Mutations in a helical minibinder against TsaM1

The binder covered a surface of β-strands and adjoining loops on TsaM1, the iron-sulfur subunit of toluene-4-sulfonate monooxygenase from Xenorhabdus, possibly represented here by a single domain. All structures and all gains or losses in binding were computational predictions, and none was checked by experiment.

Target sequence: MGVKQINYSGALLINFPAENERVVVYVENNKIIALNDKCPHRGGPIHLCKKHADGTLECLWHGNIIKKPAMSKNISAIYYRSTGKVILVSVTKMDREWPVKTIS

Starting binder, 84 residues: SEPWEELARAFERVAREVLEELRREPDPEAKREIRENARQIARKIALGLRRMGRGEEAAEIARRFLEVLESDPAFRRAGAEPAQ

A model of the two together, with the target as the first chain:
């Protein structure tokens, strides 16, 4: 459980090593979105999926098609458009590390 | 100091930052999105700590967070027509 503030300059990856979880956070159409980044079949990185014209995602590891990626259970986010900042709230245990990095 | 009290104060600071951002944000839809995300945070605090056996602390932290937000008309009116 904790709070972090990040200057938004692109999609964010958040790792939860103890929970073996990964979250991708990004802003789209003025909405902040926090998705579970692990493909439900085999845990492949959703943020690297091939986007098809029909809006579906193709997992790069095994080619599975993902129609609706899952929202994160571990992260909530608020985007402050006026300052370009994102507030990240983790609901994991208080002593858990959850490093954040920007996807380049 | 107590880790729970420190966490509660951290969330109260977040609530005050949300209110500041709502005052700066001109777009009604963006205001509504901020409000909805803030309310979702309160729900996740309550559920997350409850899963860890800390339901009483979770309820108190979520209550204090929401009290800061909901006591301000800017939060309650986020995204409403200004000429009402």
């Amino acid at each position: 459980m904790g709070v972090k503030q990040i200057n938004y300059s692109g999609a964010l990856l958040i790792n939860f090593p103890a929970e073996n979880e990964r979250v991708v956070v990004y802003v789209e159409n003025n909405k902040i979105i926090a998705l579970n980044d692990k493909c439900p079949h085999r845990g492949g990185p959703i943020h690297l999926c091939k986007k098809h014209a029909d809006g579906t995602l193709e997992c790069l590891w095994h080619g599975n098609i993902i129609k609706k990626p899952a929202m994160s259970k571990n992260i909530s986010a608020i985007y402050y458009r006026s300052t370009g900042k994102v507030i990240l709230v983790s609901v994991t245990k208080m002593d858990r590390e959850w490093p954040v990095k920007t996807i380049s | 100091s107590e880790p729970w009290e420190e966490l509660a104060r951290a969330f109260e600071r977040v609530a005050r930052e949300v209110l500041e951002e709502l005052r700066r944000e001109p777009d009604p839809e963006a205001k509504r999105e901020i409000r909805e995300n803030a309310r979702q945070i309160a729900r996740k605090i309550a559920l997350g700590l409850r899963r860890m056996g800390r339901g009483e602390e979770a309820a108190e932290i979520a209550r204090r967070f929401l009290e800061v937000l909901e006591s301000d008309p800017a939060f309650r009116r986020a995204g409403a027509e200004p000429a009402q």

Binder helix 1 ran from the target's M1 and V3 to its Y80 and S82, while helix 2 lay over target S76, I78 and V89. Each trial mutated the incumbent, the best binder so far, and was compared with it.

Trial 1 made E33Q+A38V in helix 2, where E33 rested against target K31 and A38 grazed target I78. Predicted binding was essentially unchanged, and the starting design remained the incumbent. Q33 kept its contact and V38 packed against target I78, but binder F11 left target M1, so gains and losses may have cancelled.

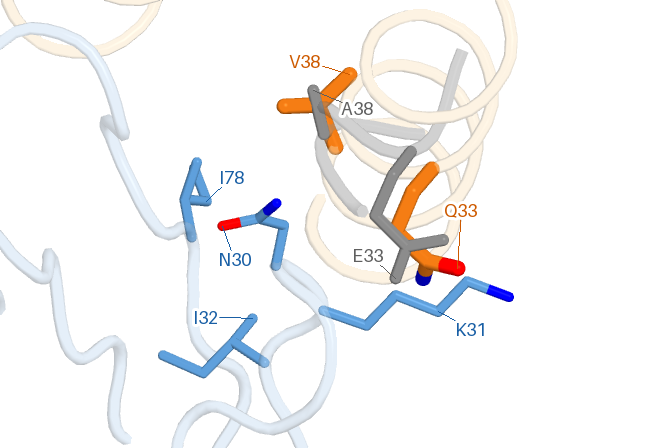
E33Q+A38V near target K31 and I78, with old side chains in gray, new ones in orange and target residues in blue. Here and below, any dashes link polar atoms that lie close in one sampled model; the text goes by what most predictions agree on, which may be fewer bonds.

Trial 2 combined E17D+E21Q+A46R. Both helix 1 glutamates lay against target Y80, and E21 also hydrogen-bonded to target R81 and S82; A46 had no stable contact. Predicted binding was improved, and this variant became the incumbent. The shorter D17 hydrogen-bonded to target Y80, while Q21 stayed on that ring but gave up its hydrogen bonds. R46 remained off the interface. Binder D27 gained a salt bridge to target R81 as E25 lost one, and binder I34 and N37 gained packing on target Y80 and I78, respectively. A better fit around the tyrosine was plausible, though no single mutation could be credited.

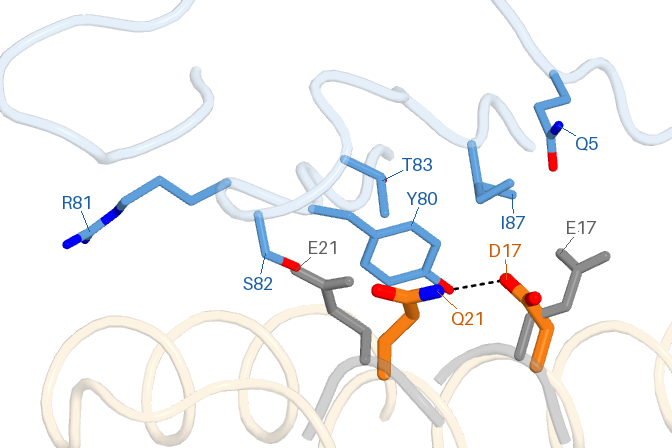
E17D and E21Q beside target Y80, R81 and S82.

Trial 3, D17E+N37D, altered the hydrogen-bond partner of target Y80 and a helix 2 residue lying on target I78. The pair was predicted to be damaging and was dropped. E17 only brushed target Q5 and Y80, while D37 stayed on target I78. The lost hydrogen bond, or a new charge against a hydrophobic side chain, may have been responsible.

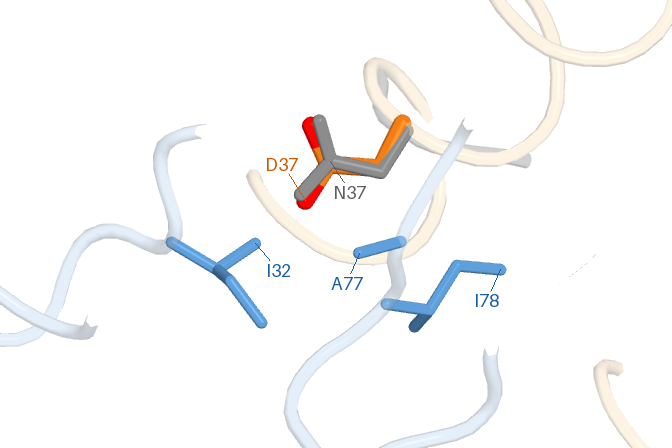
N37D near target I32, A77 and I78.

In trial 4, D17W+K44M replaced the aspartate bonded to target Y80 and a helix 2 lysine that hydrogen-bonded to the backbone of target S72 and I75. Predicted binding was sharply reduced, and the incumbent stood. No reliable complex emerged. Tryptophan may have been too bulky, and methionine could not have donated the lysine's hydrogen bonds.

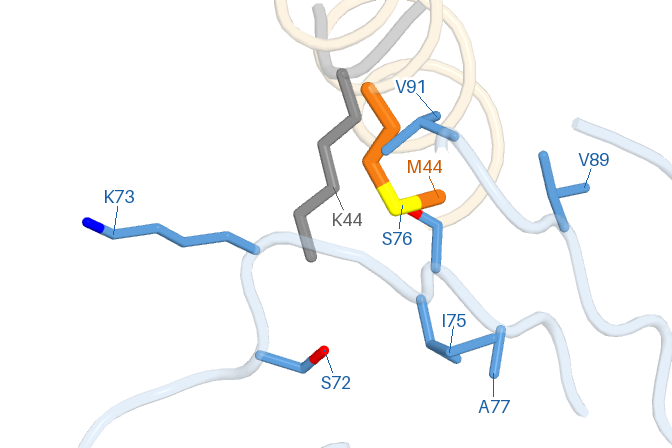
K44M near target S72, I75 and S76, with the variant overlaid on the earlier pose.

Trial 5 tested E25Q+G48A. E25, in the loop after helix 1, lightly touched target R81 and S82, and G48 in helix 2 grazed target V91. The combination was predicted to be highly damaging and was discarded. The binder adopted a different pose, with Q25 out of contact and A48 brushing target S76. Less negative charge near the arginine, or a methyl group where helix 2 approached the target, might have displaced it.

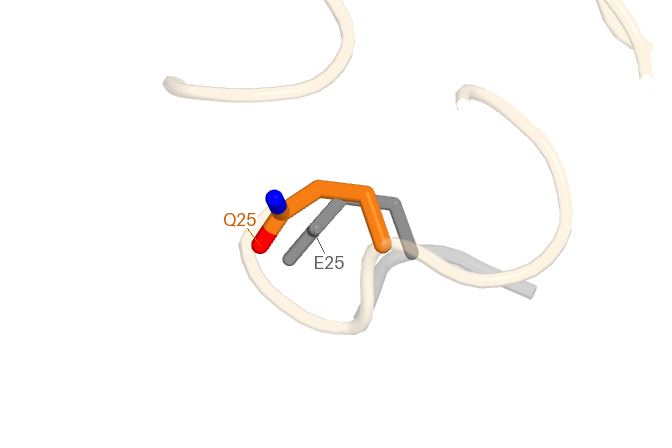
E25Q, with the old binder overlaid on the new pose and no target residue near enough to draw.

Trial 6 introduced Q21W+R24T+I34W. Q21 lay on target Y80, R24 just reached target T83, and I34 in helix 2 covered target I78 and Y80. Predicted binding was greatly reduced, so nothing was retained. The complex could not be modelled with confidence, possibly because two tryptophans crowded the same tyrosine.

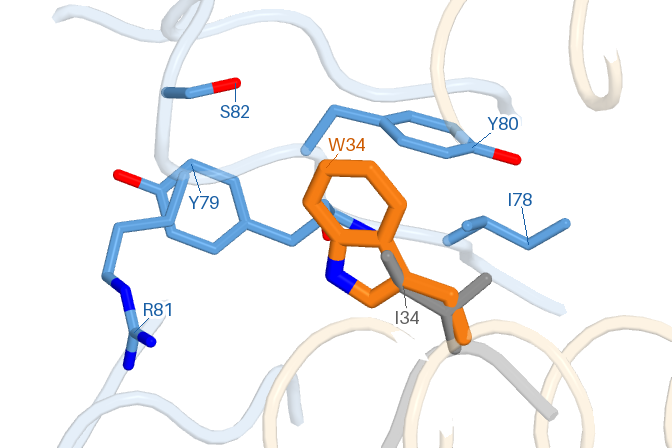
I34W beside target I78, Y79 and Y80.

The mutations in trial 7 were F11M+D17V+R51E. F11 in helix 1 sat on target M1, V3 and V89, D17 bonded to target Y80, and R51 in helix 2 grazed target K73. Together they were predicted to be severely damaging and were rejected. No dependable pose was found. Removing an aromatic ring from a hydrophobic patch and a hydrogen-bond acceptor from the tyrosine could both have contributed.

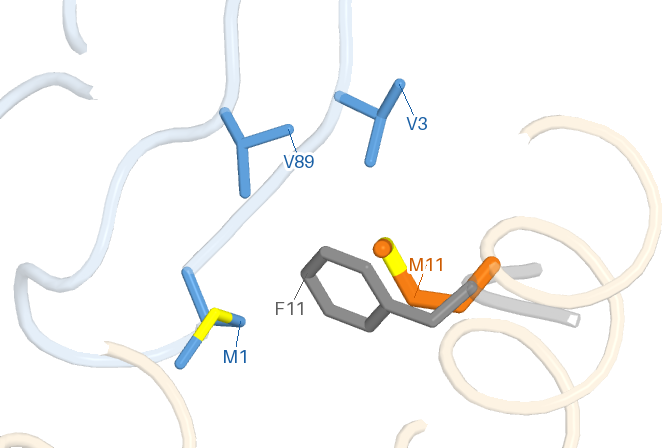
F11M near target M1, V3 and V89.

Trial 8, A8L+D17I+R51A, changed the same aspartate and arginine, together with a helix 1 alanine that had no lasting target contact. Predicted binding was strongly reduced, leaving the incumbent in place. I17 packed on target I87 instead of bonding to Y80, while L8 and A51 had no steady partners. The pose shifted, separating binder L7 and L49 from target M1 and binder F11 from target V3. The new hydrophobic contact may have drawn helix 1 out of position.

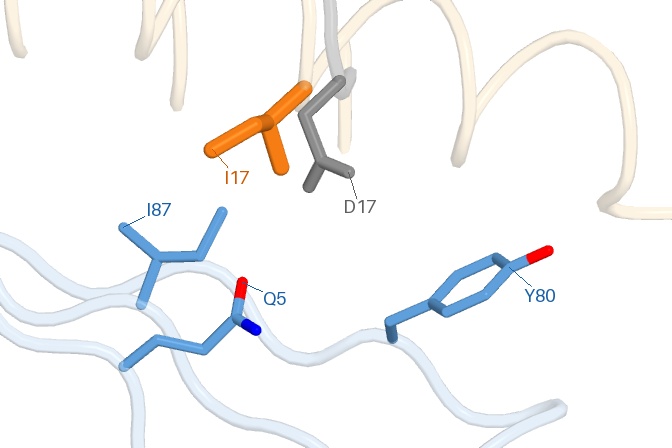
D17I among target Q5, Y80 and I87.

Trial 9 applied V18E+Q21Y to helix 1, where V18 skimmed target I78 and Y80 and Q21 rested on the latter. This pair was predicted to be very damaging and was set aside. With no credible pose to inspect, a charge near the target isoleucine and crowding at the tyrosine remained tentative explanations.

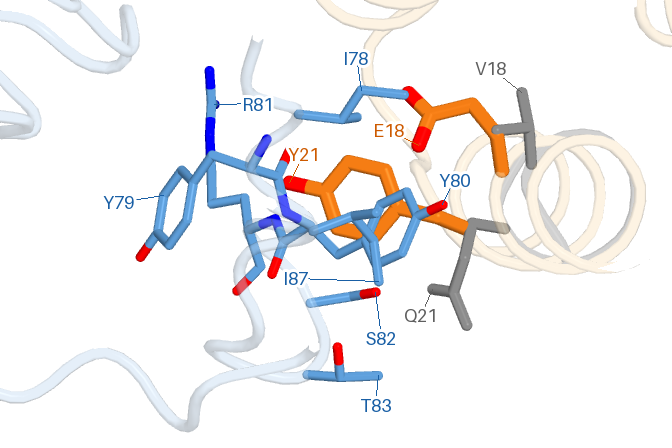
V18E+Q21Y near target I78, Y80 and S82, with the variant overlaid on the earlier pose.

Trial 10 paired K44H+F65R. K44 hydrogen-bonded to the backbone of target S72 and I75, and F65 in helix 3 had no stable target contact. The pair was predicted to be advantageous and gave the new incumbent. H44 packed against target S76 without the backbone bonds, and R65 stayed clear of the target. Helix 1 contacts rearranged: binder P3 met target K93, L7 met target V91, and E6 formed a salt bridge with target R96, while binder F11 left target M1 and V3. A compact, polar ring may have suited the serine, although an indirect effect of R65 could not be excluded.

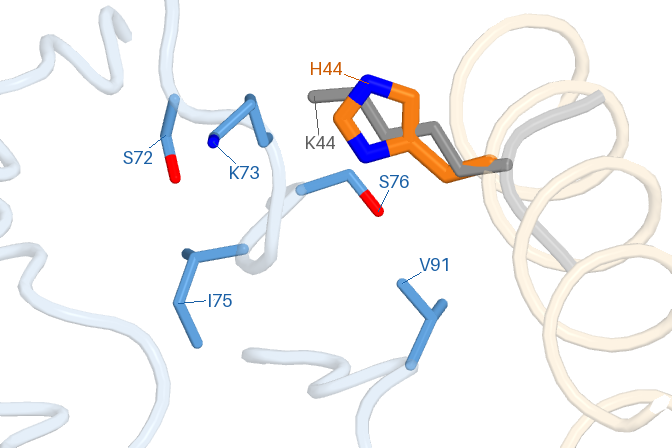
K44H near target S72, I75 and S76.

Trial 11 made M52A+E60R+A62L. M52, in the loop after helix 2, lay on target M1, whereas the two helix 3 residues had no regular contact. Predicted binding was reduced, and the variant was not kept. None of the new residues engaged the target. Binder H44 gained a hydrogen bond to target S76, but binder E6 lost its salt bridge and R51 its hydrogen bond to target N74. Alanine was probably too short to replace the methionine's packing.

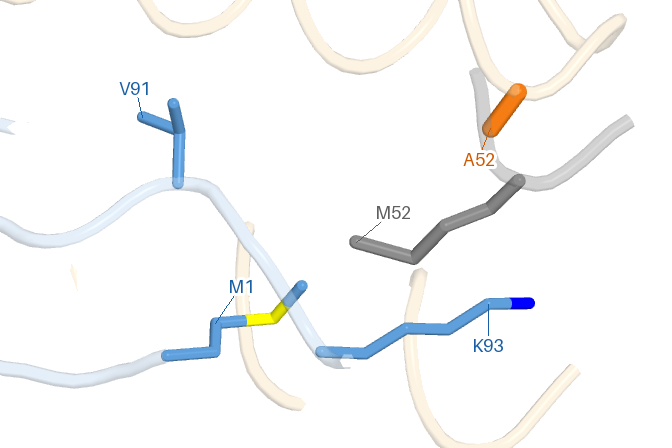
M52A near target M1, V91 and K93.

Trial 12, M52A+V68A, shortened the same methionine on target M1, along with a helix 3 valine away from the interface. Predicted binding was again reduced, and the incumbent stayed. A52 only grazed target M1 and K93, A68 made no stable contact, and binder L7 left target V91. The two results pointed to a useful role for M52, although it was never mutated alone.

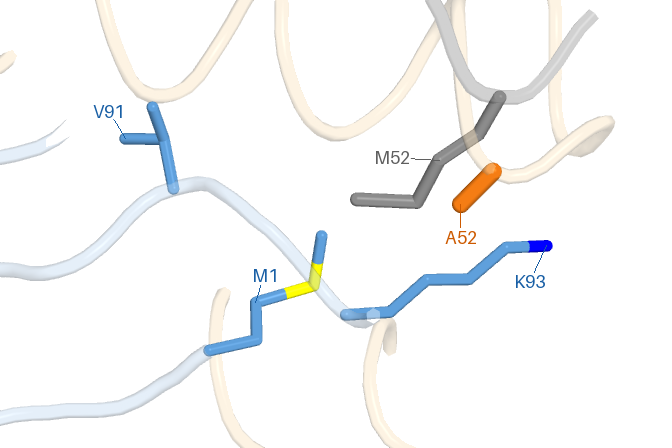
M52A beside target M1, V91 and K93.

Trial 13 combined E25R+I34E+A38I. E25 now hydrogen-bonded to target S82, I34 covered target I78 and Y80, and A38 lightly touched that isoleucine. The set was predicted to be heavily damaging and was abandoned. No trustworthy complex was obtained. R25 may have been repelled by target R81, and E34 would have put a charge on a largely nonpolar surface.

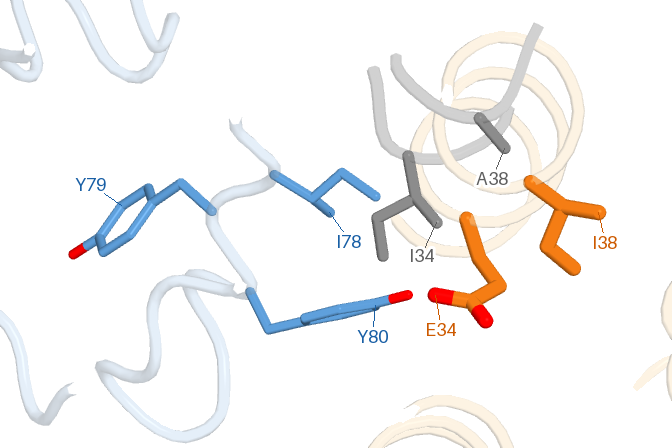
I34E+A38I near target I78, Y79 and Y80.

In trial 14, E6L+D27E+E33I changed acidic residues in helix 1, the following loop and helix 2, which formed salt bridges with target R96, R81 and K31, respectively. Predicted binding was markedly reduced, and none was carried forward. The pose was unresolved. L6 and I33 could not pair with basic residues, and the longer E27 may have been poorly placed to do so.

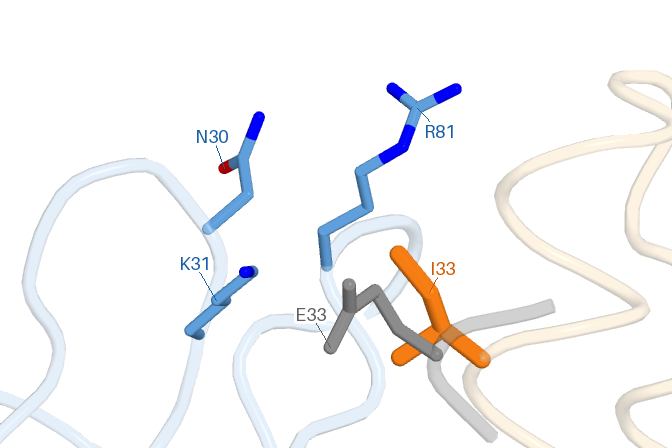
E33I near target N30, K31 and R81.

Trial 15 tested A30V+I41L in helix 2, where A30 lay against target R81 and I41 against target S76, I78 and V89. Predicted binding was greatly reduced, and the incumbent held. Both new residues kept the same partners, though binder I34 lost target I78. The contacts did little to explain so large an effect; a close fit sensitive to side-chain branching was one possibility.

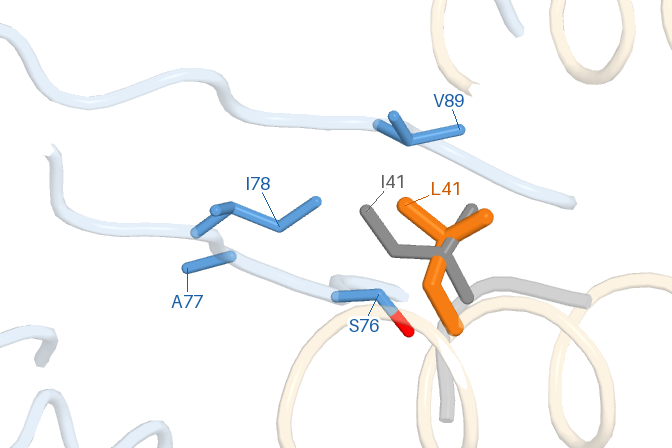
I41L among target S76, A77, I78 and V89.

Trial 16 introduced A8L+I34Q. A8 had no steady contact, and I34 covered target I78 and Y80. Predicted binding was improved, making this variant the incumbent. Q34 kept both partners, and L8 remained off the target. Binder V18 now packed on target I78 and hydrogen-bonded through its backbone to target Y80, while binder I41 reached target A77. Binder D17 and E25 lost their hydrogen bonds, suggesting that neither bond was essential. A flexible, neutral glutamine may have let the helices settle, or L8 may have acted within the binder. A8L had also appeared in trial 8, so it did not ensure a gain.

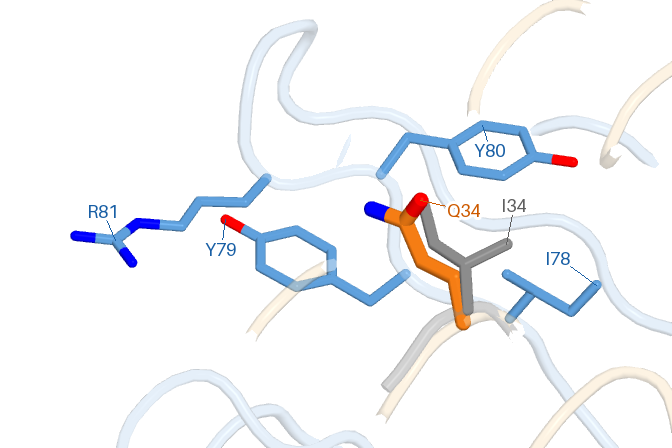
I34Q beside target I78, Y80 and R81.

Trial 17 made P3M+Q34M+H44Y. P3, at the start of helix 1, touched target M1 and K93, Q34 lay on target I78 and Y80, and H44 on target S76. The combination was predicted to be severely damaging and was not adopted. No convincing pose resulted. Tyrosine may have been too large beside the serine, but the other mutations were not ruled out.

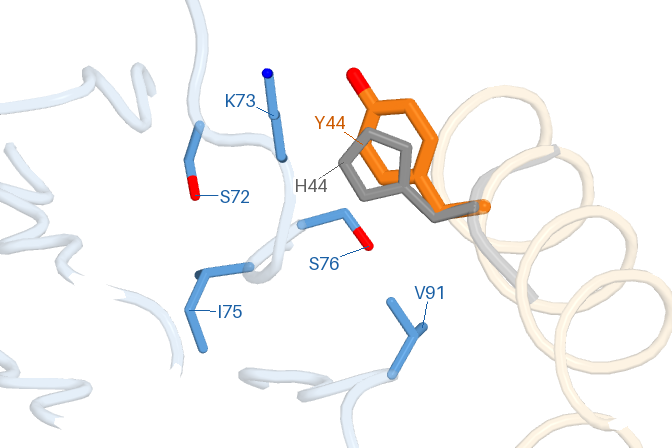
H44Y near target S72, I75 and S76, with the variant overlaid on the earlier pose.

Trial 18, D17T+E33D, replaced an aspartate that now only brushed target Y80 and the glutamate salt-bridged to target K31. Predicted binding was sharply reduced, and the incumbent was retained. The binder could not be placed reliably. D33 may have been too short to reach the lysine, and β-branched T17 may have fitted helix 1 poorly.

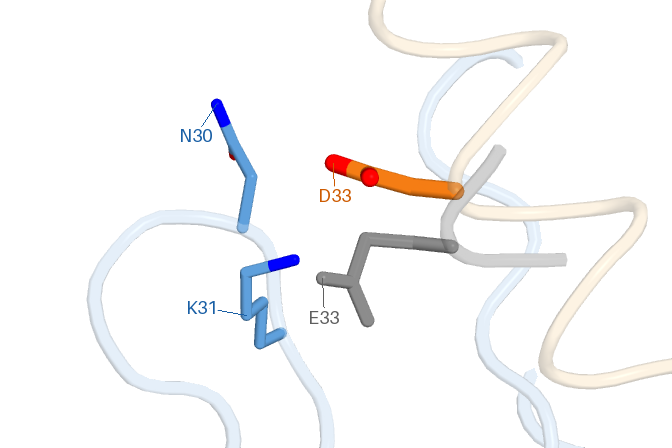
E33D near target N30 and K31.

Trial 19 paired R13Q+E33R. R13 in helix 1 lay against target V3, and E33 bridged to target K31. These mutations were predicted to be highly damaging and were discarded. No well-defined complex was obtained. Repulsion between R33 and the target lysine was a likely contributor, since neutral glutamine had been accepted there in trial 1.

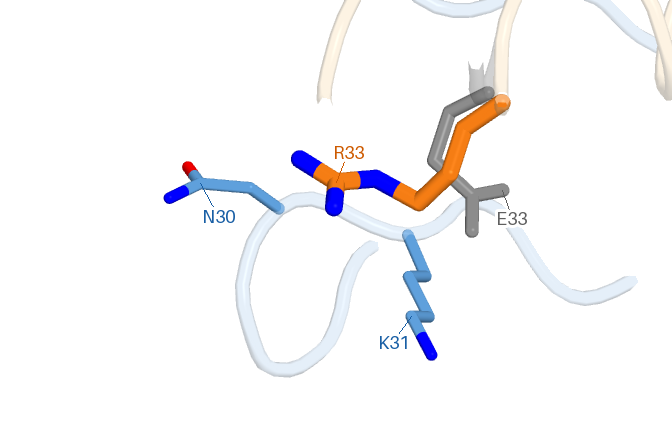
E33R near target N30 and K31, with the variant overlaid on the earlier pose.

The best design came from trial 16 and carried A8L+E17D+E21Q+I34Q+K44H+A46R+F65R. Its predicted binding was greatly improved over the start, and its interface was modelled with confidence.

Final binder: SEPWEELLRAFERVARDVLEQLRREPDPEAKREQRENARQIARHIRLGLRRMGRGEEAAEIARRRLEVLESDPAFRRAGAEPAQ

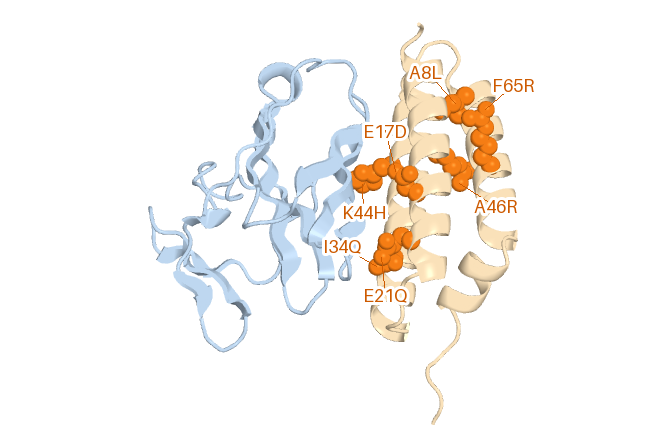
The whole final complex, with the target in pale blue, the binder in pale orange and side chains that differ from the start as orange spheres.

The predictions favored a close fit over the target's central strands, using side chains of moderate size. Target I78 and Y80 were covered by binder V18, Q21, Q34 and N37, all uncharged, with hydrogen bonds from the V18 backbone to target Y80 and from Q21 to target S82. Binder I41 and I45 supplied aliphatic packing on target V89, and the compact H44 lay on target S76. At one end, binder P3, L7 and a long hydrophobic side chain at 52 covered target M1, with R13 on target V3. At the other, acidic D27 and E33 complemented target R81 and K31. Aspartate was favored at binder position 17, despite its slight final contact.

Because mutations always came in groups, the features to avoid were inferred from combinations. The predictions disfavored large aromatics at binder positions 17, 21, 34 and 44, β-branched residues at 17, and negative charge against target I78. They also disfavored replacing E25, shortening M52, placing a short, hydrophobic or basic residue at 33, and the seemingly conservative pair A30V+I41L.